The surface that this nanobody covers is a sheet of β-strands with a greasy center, bordered by a short helix and by loops rich in acidic residues. It belongs to an Imm33 domain-containing immunity protein from Ferrimonadaceae. Complexes and verdicts alike are computed: each variant is judged by how well its predicted interface rates, and nothing is measured.

Target sequence: MTDSQVTQGHRAEWLIVSQQVLDGALPGFVYRERPMGVGDSGWRVFSGEESGEYLAVPAHTQLLGCSELLARLPELAPQLVGPVGRVWERLDGRWTRVSDQGESE

Starting nanobody: QVQLVESGGGLVRPGGSLRLSCAASGSVRMIVNAGWYRQAPGKQRELVARISLFLFTEYADSVKGRFTISRDNAKNAVYLQMNSLKPEDTAVYYCNAFIRGDRVEDYWGQGTQVTVSS

Computed backbone of the complex, before any changes:
């Protein structure tokens, strides 16, 4: 890992990741929403198999450094790129950029 | 196919209350973000309230302290409790939701009229 990668500011930020992903499920639904507070990248990383009920339970998600998640799952680096409103979905093993979530948000 | 249906609108006197409901039906795997917008005659549609998957909320300044947005993920429903209603709250209220179903898409309801009048 080179020094140039250490200087990218977004790597010091945190994201929300589901416990299913941390437990080994492949990521399949990734989006960026408006940050909740200082240091929040706005990125949310899910398997895509979670229900909304599951994700609303605080114990079923974790705050994790963007750099720490990328160290565990380096293949996600291309998906953690884009503005607020960006949406990615894995379909048939391939990442697809879905339409960006609403501009007024 | 996903459909959003609003209900709970009507005529109410100033100071009264209404509860709007928005139910998502069809192939709904997850409501990601949802909100209520309103449009009065001759005005632009404006945000009233939003709620995230993690239950963070945002309100227009004009409704803070009077309106409360909530969601019930088991029922795929979003609600707007409107208290201390004023004539300036008169508008068509639209439910909006970013929904993961067969596809991830943004949906709008057809609107429900709220009229606050003496």
């Amino acid at each position: 890992m080179t020094d140039s990668q250490v200087t990218q500011g977004h790597r010091a930020e945190w994201l929300i990741v589901s416990q299913q992903v941390l437990d080994g499920a492949l990521p399949g639904f990734v989006y960026r929403e408006r940050p909740m507070g200082v240091g929040d990248s706005g990125w949310r990383v899910f398997s895509g198999e979670e229900s909304g009920e599951y994700l609303a339970v605080p114990a079923h998600t974790q705050l994790l450094g963007c750099s720490e998640l990328l160290a565990r799952l380096p293949e996600l680096a291309p998906q953690l790129v884009g503005p607020v409103g960006r949406v990615w979905e894995r379909l048939d093993g391939r990442w697809t950029r879905v339409s960006d979530q609403g501009e007024s948000e | 196919q996903v459909q959003l249906v609003e209900s709970g609108g009507g005529l109410v006197r100033p100071g009264g209350s209404l509860r709007l409901s928005c139910a998502a039906s069809g192939s709904v795997r997850m409501i990601v973000n949802a909100g209520w917008y309103r449009q009065a005659p001759g005005k632009q549609r404006e945000l009233v309230a939003r709620i995230s998957l993690f239950l963070f909320t945002e309100y227009a300044d004009s409704v803070k302290g009077r309106f409360t947005i909530s969601r019930d993920n088991a029922k795929n429903a979003v609600y707007l409790q409107m208290n201390s209603l004023k004539p300036e709250d008169t508008a068509v209220y639209y439910c909006n939701a970013f929904i993961r179903g067969d596809r991830v898409e943004d949906y709008w309801g057809q609107g429900t009229q709220v009229t606050v009048s003496s």

Residues are numbered sequentially along each chain, not by an antibody scheme. On the target, Phe29, Tyr31, Phe46 and Val87 lie in strands, and Leu55 adds a greasy side chain from the helix. Glu49 and Glu89 supply negative charge, while Arg34 and Arg44 are positive.

In the starting model, the binder's Met30, Val32, Leu53, Phe54, Phe56, Phe98 and Val104 meet mostly hydrophobic parts of this surface. Arg29 pairs with the target's Glu49, Arg100 with Glu89, and Glu58 with Arg34. Two framework residues, Asn73 and Ala74, touch the helix at Gly52 and Glu53. This design is the first incumbent.

## Variant 1: Leu53Tyr + Phe98Thr

Leu53Tyr in CDR2 and Phe98Thr in CDR3, made together, come out behind in the prediction, so the incumbent stays. Leu53 touches the target's Phe46 and Leu55; Tyr53 keeps only Leu55. Phe98 lies against Val87 and Gln101, whereas Thr98 has just a hydrogen bond to Gln101. The likely cost is lost hydrophobic contact, though the pair doesn't show which mutation matters more.

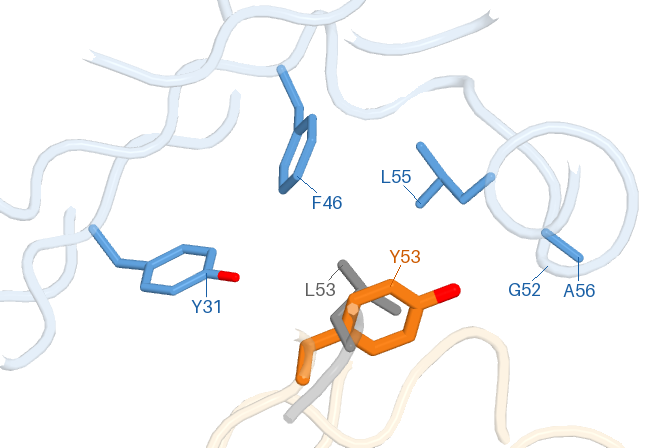
Leu53Tyr, with the old side chain in gray, the new one in orange and the target's Tyr31, Phe46, Gly52, Leu55 and Ala56 in blue. Throughout, dashed lines are the polar contacts of just the one model drawn; the text counts only contacts that most of the models share.

## Variant 2: Ser52Gly + Val104Ala

With Ser52Gly in CDR2 and Val104Ala in CDR3, the variant outperforms the incumbent in silico and replaces it. Residue 52 makes only slight contact with the target's Glu33 either way. Val104 rests on Phe29 and Val98; Ala104 gives up that packing, but its backbone now hydrogen-bonds to Glu89. Elsewhere, the binder's Met30 gains Phe29 and Phe46. Perhaps the smaller residue at 104 lets the loop settle closer, but the two mutations are not separated.

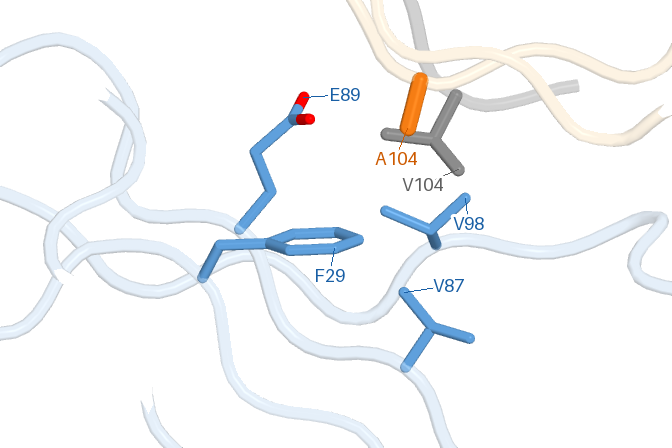
Val104Ala, shown with the target's Phe29, Val87, Glu89 and Val98.

## Variant 3: Arg100Lys

Arg100Lys, a single mutation in CDR3, is computed to be favorable and is carried forward. Both side chains touch the target's Phe29 and Gly48 and form a salt bridge with Glu89. Lysine loses arginine's hydrogen bond to the backbone of Gly48, while the neighboring Ala104 gains contact with Phe29. Keeping the positive charge opposite Glu89 probably matters, but the contacts don't show why lysine should beat arginine.

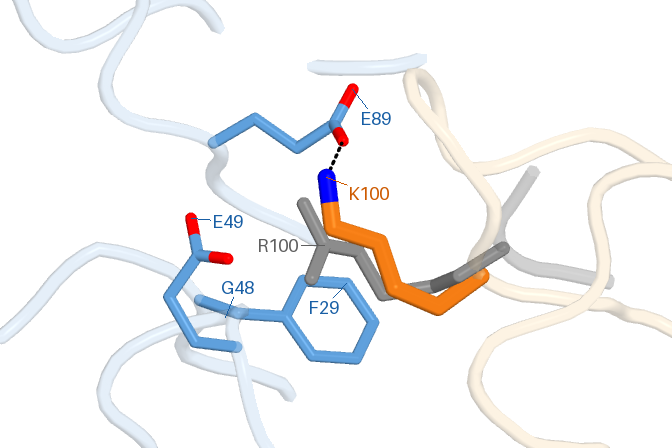
Arg100Lys, shown with the target's Phe29, Gly48, Glu49 and Glu89.

## Variant 4: Arg50Asn

Arg50Asn, in CDR2, leaves computed binding about level, and the incumbent is kept. Neither arginine nor asparagine holds a steady contact with the target, which probably explains the flat result. Around it, the binder's Met30 picks up Glu50 and Arg103 lets go of Leu91, with no visible net effect.

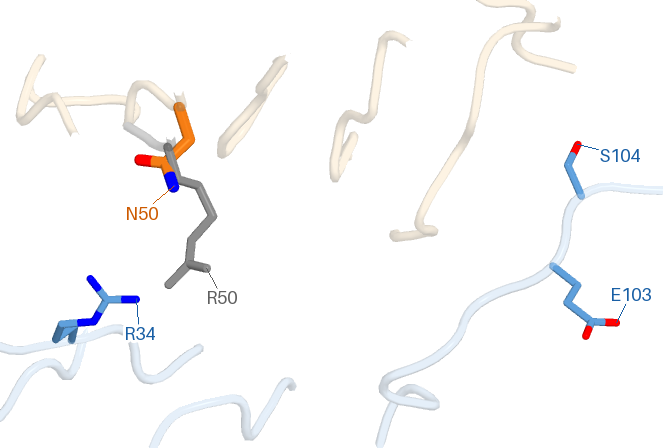
Arg50Asn, shown with the target's Arg34, Glu103 and Ser104.

## Variant 5: Phe98Leu

Phe98Leu, in CDR3, has a roughly neutral predicted effect and is not adopted. Phenylalanine touches the target's Val87 and Gln101; leucine keeps Val87 alone. The contact with greasy Val87 may be the part that counts, since giving up Gln101 costs nothing noticeable.

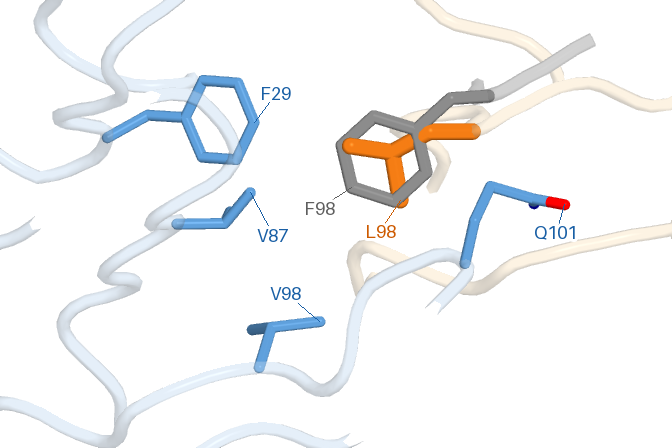
Phe98Leu, shown with the target's Phe29, Val87, Val98 and Gln101.

## Variant 6: Asp106Leu

Asp106Leu, near the end of CDR3, neither gains nor loses appreciably in the prediction, so the incumbent stands. Asp106 only grazes the target's Gln101, and Leu106 only grazes Gln101 and Gly102. The binder's Arg103 gains a salt bridge with Glu89 while Phe98 loses Gln101. A position this marginal probably has little influence, whether charged or greasy.

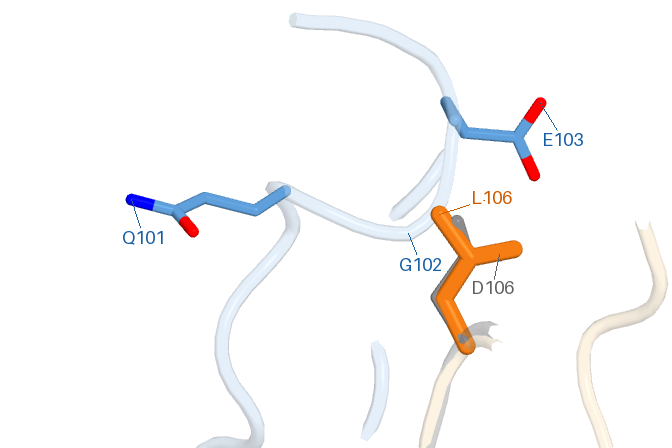
Asp106Leu, shown with the target's Gln101, Gly102 and Glu103.

## Variant 7: Met30Phe

Met30Phe, a lone mutation in CDR1, comes out ahead in the prediction and becomes part of the incumbent. Methionine already meets the target's Phe29, Phe46 and Leu55. Phenylalanine keeps all three and adds Glu50, and the framework's Asn73 gains Ala56. An aromatic side chain seems well suited to a patch that itself contains two phenylalanines.

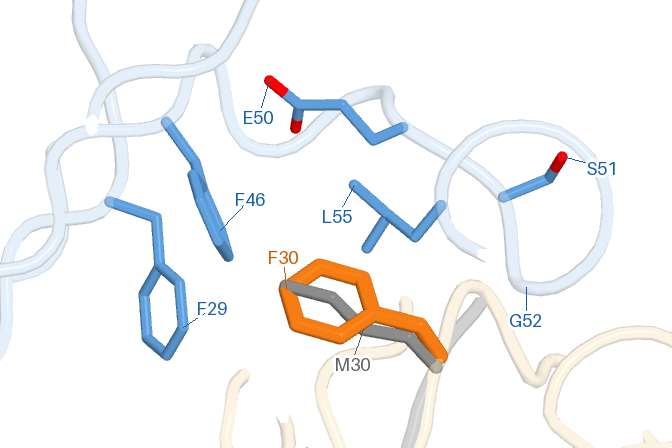
Met30Phe, shown with the target's Phe29, Phe46, Glu50, Ser51, Gly52 and Leu55.

## Variant 8: Asp106Ser

Asp106Ser returns to the end of CDR3, and computed binding barely moves; the incumbent remains. In the current model Asp106 lies against the target's Gln101, while Ser106 has no steady contact. The binder's Phe54 also loses Met36. As with leucine here, the inference is that this edge contact contributes little.

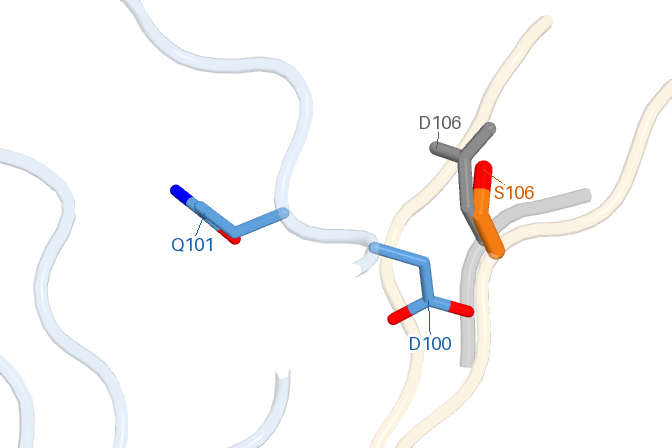
Asp106Ser, shown with the target's Asp100 and Gln101.

## Variant 9: Leu53Met

Leu53Met, in CDR2, performs on a par with the incumbent in silico and is not carried forward. Leu53 currently touches the target's Phe46. Met53 touches both Phe46 and Leu55, and its backbone hydrogen-bonds to Glu33. These extra contacts bring no predicted gain, and the model doesn't say why. Both side chains are greasy and similar in size, which fits an even result.

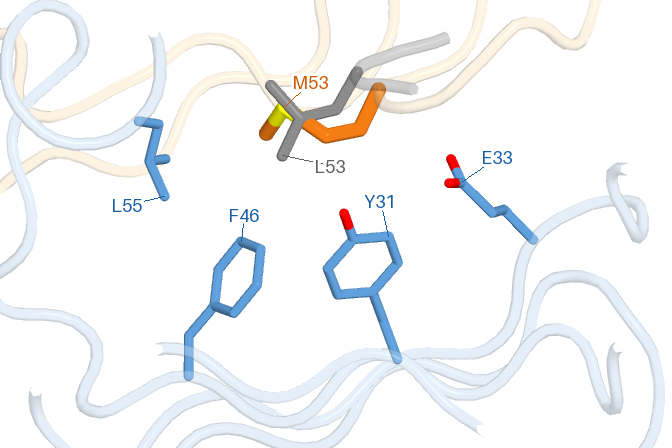
Leu53Met, shown with the target's Tyr31, Glu33, Phe46 and Leu55.

## Variant 10: Phe54Leu + Ala104Met

Phe54Leu in CDR2 together with Ala104Met in CDR3 falls far behind in the prediction, and the incumbent is retained. Phe54 spans the target's Ile16, Met36, Arg44, Phe46 and Thr61; Leu54 reaches only Ile16 and Met36. Met104 keeps Phe29 and the backbone bond to Glu89, and adds Val87, Val98 and packing on Glu89. The binder's Arg29 loses its hydrogen bond to the backbone of Gly48. Leucine's smaller reach may be a large part of the cost, but Ala104Met could share it.

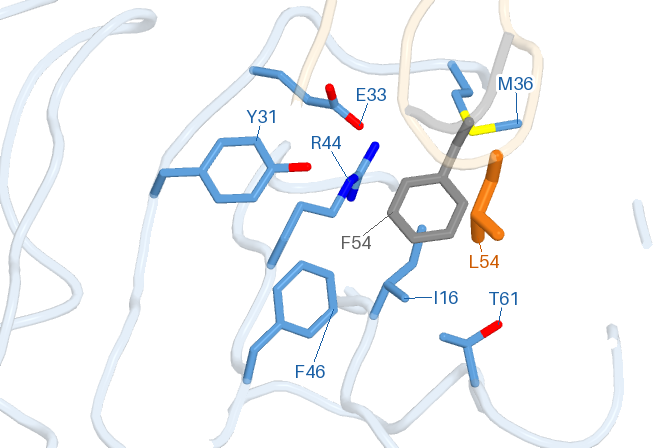
Phe54Leu, shown with the target's Ile16, Tyr31, Glu33, Met36, Arg44, Phe46 and Thr61.

## Variant 11: Asp102His + Asp106Ser

Asp102His and Asp106Ser, both in CDR3, make no real difference to computed binding. The incumbent carries on unchanged. Residue 102 brushes the target's Glu89 and Leu91 whether it is aspartate or histidine. Ser106 stays against Gln101 and this time also hydrogen-bonds to it. Small changes at the rim probably account for the small effect.

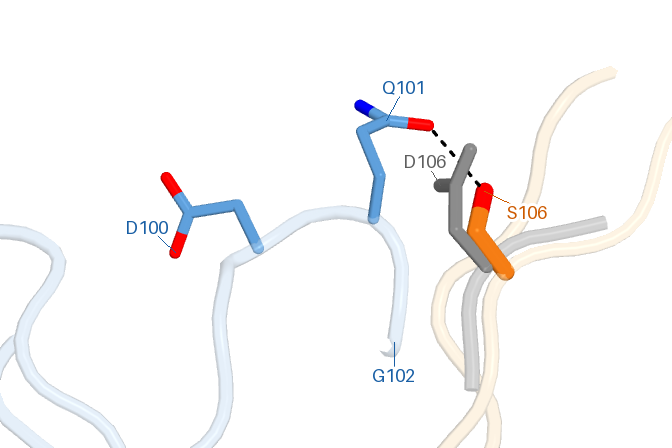
Asp106Ser, made here alongside Asp102His, shown with the target's Asp100, Gln101 and Gly102.

## Variant 12: Arg50Lys + Glu58Gln + Asp102Asn

Arg50Lys and Glu58Gln in CDR2, combined with Asp102Asn in CDR3, score close to even in the prediction, so none is kept. Residue 50 still lacks a steady partner, and residue 102 still only brushes the target's Glu89 and Leu91. The clear change is at 58, where glutamine loses glutamate's salt bridge with Arg34. That bridge may be worth little here, although the other two mutations could be hiding a cost.

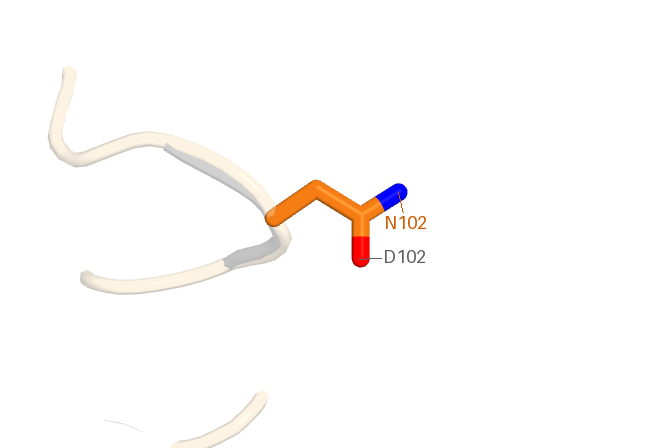
Asp102Asn, in a region where no target residue is close enough to be drawn.

## Variant 13: Phe30His + Asn96Lys

Phe30His in CDR1 plus Asn96Lys in CDR3 is computed to be neither favorable nor unfavorable, and the incumbent holds. His30 keeps the target's Phe29, Phe46 and Leu55, and its side chain hydrogen-bonds to the backbone of Glu50. Lys96 loses asparagine's hydrogen bond to Gln101. Histidine is also aromatic, which may be why it preserves most of phenylalanine's contacts.

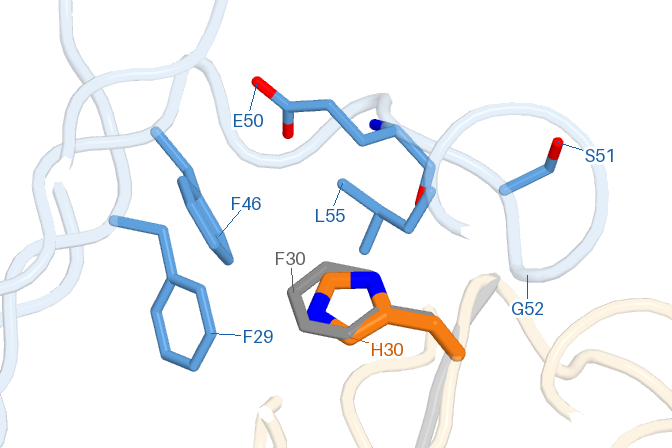
Phe30His, shown with the target's Phe29, Phe46, Glu50, Ser51, Gly52 and Leu55.

## Variant 14: Phe30Ile + Phe54Leu

Phe30Ile in CDR1 and Phe54Leu in CDR2 send computed binding down sharply; the incumbent stays. Ile30 keeps the target's Phe29 and Leu55 but loses Phe46 and Glu50. Leu54 is left with Ile16 alone out of Phe54's five partners. Replacing two aromatic side chains with smaller ones probably uncovers too much of the greasy surface, but the shares of blame can't be divided.

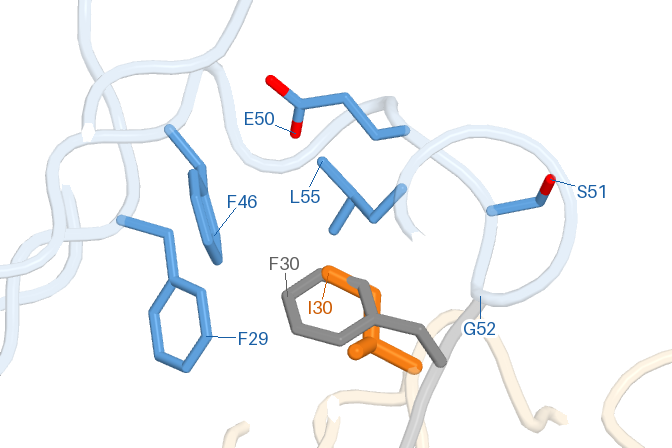
Phe30Ile, shown with the target's Phe29, Phe46, Glu50, Ser51, Gly52 and Leu55.

## Variant 15: Phe98Met

Phe98Met, in CDR3, has next to no predicted effect and is set aside. Phe98 touches the target's Val87, Val98 and Asp100, while Met98 retains only Val87. The backbone of the binder's Leu53 gains a hydrogen bond to Glu33. Leucine gave the same picture, so a greasy side chain against Val87 may be sufficient.

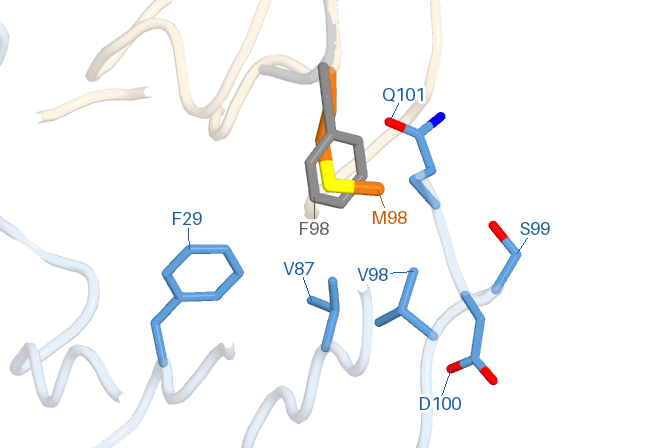
Phe98Met, shown with the target's Phe29, Val87, Val98, Ser99, Asp100 and Gln101.

## Variant 16: Arg29Asn + Phe56Leu + Asp102Pro

Arg29Asn in CDR1, Phe56Leu in CDR2 and Asp102Pro in CDR3 together have a positive predicted effect, and all three enter the incumbent. Asn29 gives up arginine's salt bridge with the target's Glu49, but its side chain hydrogen-bonds to the backbone of Glu49 and Glu50. Leu56 rests on Arg34, which Phe56 only grazed. Pro102, like Asp102, brushes Glu89 and Leu91. Asparagine's new polar contacts may offset the lost charge pair, but no mutation here can be credited alone.

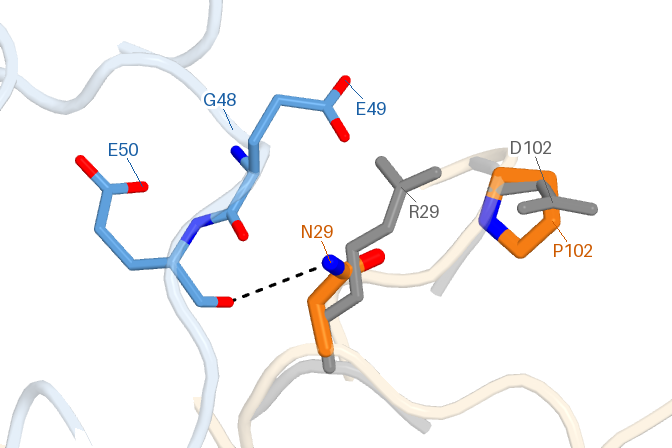
Arg29Asn and Asp102Pro, shown with the target's Gly48, Glu49 and Glu50.

## Variant 17: Phe30Met + Pro102Asn + Ala104Val

Phe30Met, Pro102Asn and Ala104Val, made together, underperform in silico, and the incumbent is kept. Met30 touches the same target residues as Phe30. Asn102 still brushes Glu89 but not Leu91, and Val104 gains packing on Glu89 and Val98. The binder's Asn29 loses its hydrogen bond to the backbone of Glu50, and Asn73 loses Ala56. Losing the aromatic ring at 30 may contribute, but the contacts leave the cause open.

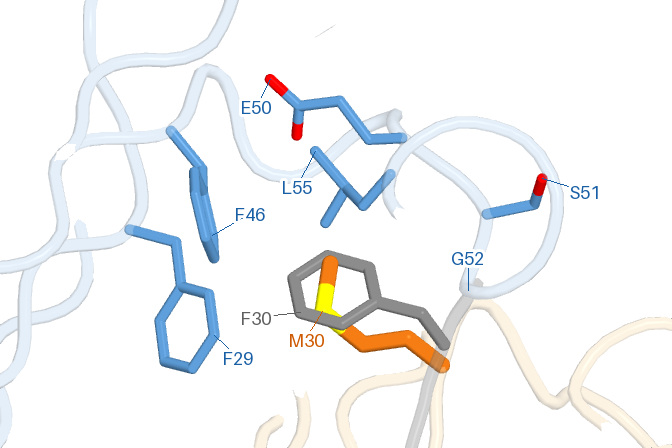
Phe30Met, shown with the target's Phe29, Phe46, Glu50, Ser51, Gly52 and Leu55.

## Variant 18: Phe30Trp + Phe54Arg + Leu56Phe

Phe30Trp in CDR1, with Phe54Arg and Leu56Phe in CDR2, is computed to be strongly unfavorable, leaving the incumbent in place. Trp30 keeps every contact of Phe30 and adds the target's Gly48, and Phe56 adds Met36 to Arg34. Arg54, however, loses Arg44 and Phe46, though it hydrogen-bonds to Thr61. A positive charge placed on a greasy surface near the target's own Arg44 is the likeliest problem, but it isn't tested alone.

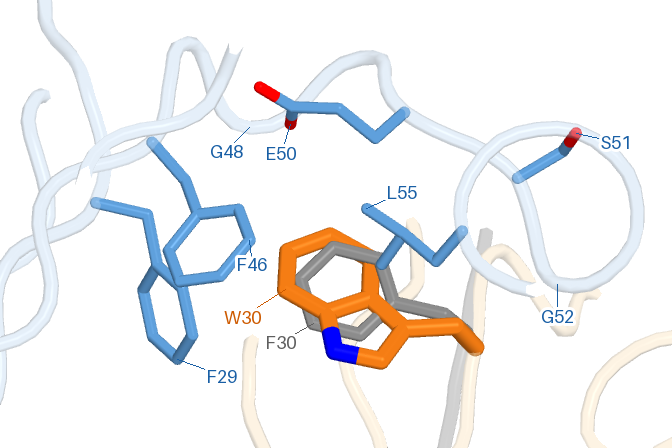
Phe30Trp, shown with the target's Phe29, Phe46, Gly48, Glu50, Ser51, Gly52 and Leu55.

## Variant 19: Gly101Glu

Gly101Glu, a single mutation in CDR3, has a negative predicted effect and is not adopted. Gly101 lightly touches the target's Glu89, and Glu101 has no steady contact at all. Placing a negative charge near an acidic target residue is a plausible reason.

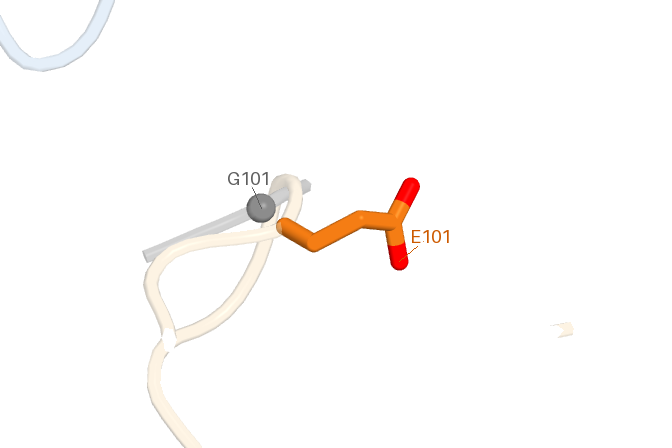
Gly101Glu, in a region where no target residue is close enough to be drawn.

## The best design

The best design is the incumbent set by Arg29Asn + Phe56Leu + Asp102Pro. It also carries Ser52Gly, Val104Ala, Arg100Lys and Met30Phe, and it is predicted to bind far better than the starting nanobody.

Final nanobody: QVQLVESGGGLVRPGGSLRLSCAASGSVNFIVNAGWYRQAPGKQRELVARIGLFLLTEYADSVKGRFTISRDNAKNAVYLQMNSLKPEDTAVYYCNAFIKGPRAEDYWGQGTQVTVSS

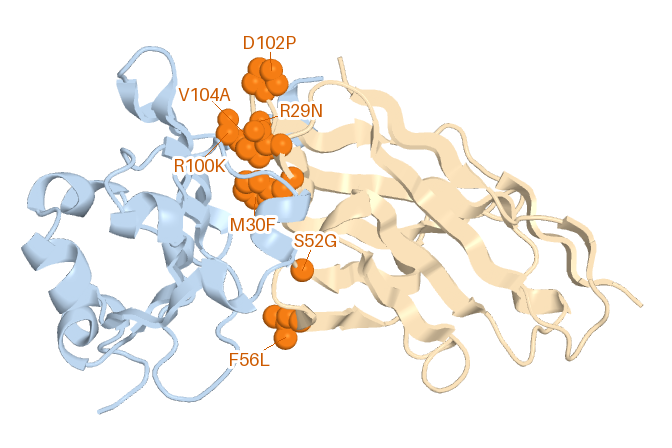
The whole final complex, with the target in pale blue, the binder in pale orange and the side chains that differ from the start as orange spheres.

## What this target wants from a binder

The predictions favor a hydrophobic core around residues 30, 53, 54 and 98. At 30, phenylalanine beats methionine in a direct comparison, and histidine holds level alongside another mutation. At 54, phenylalanine is the side chain to keep: leucine and arginine appear only in variants that do far worse, though always with other mutations. Positions 53 and 98 look more forgiving. Methionine matches leucine at 53, and leucine or methionine matches phenylalanine at 98, so a greasy side chain seems to be the main need.

Opposite the target's Glu89, the predictions favor a positive charge at 100, with lysine ahead of arginine. Alanine at 104 belongs to a successful pair, while valine and methionine there appear in losing combinations; a small residue is the safer choice, not a proven rule. Asparagine at 29 and leucine at 56 arrive in one favorable set, so their separate worth is unknown.

Glutamate at 101 is best avoided, as is arginine at 54. Positions 50 and 106 tolerate the changes tried and offer little leverage. Val32, Asn73 and Ala74 also touch the target, but they are never varied, so their importance remains open.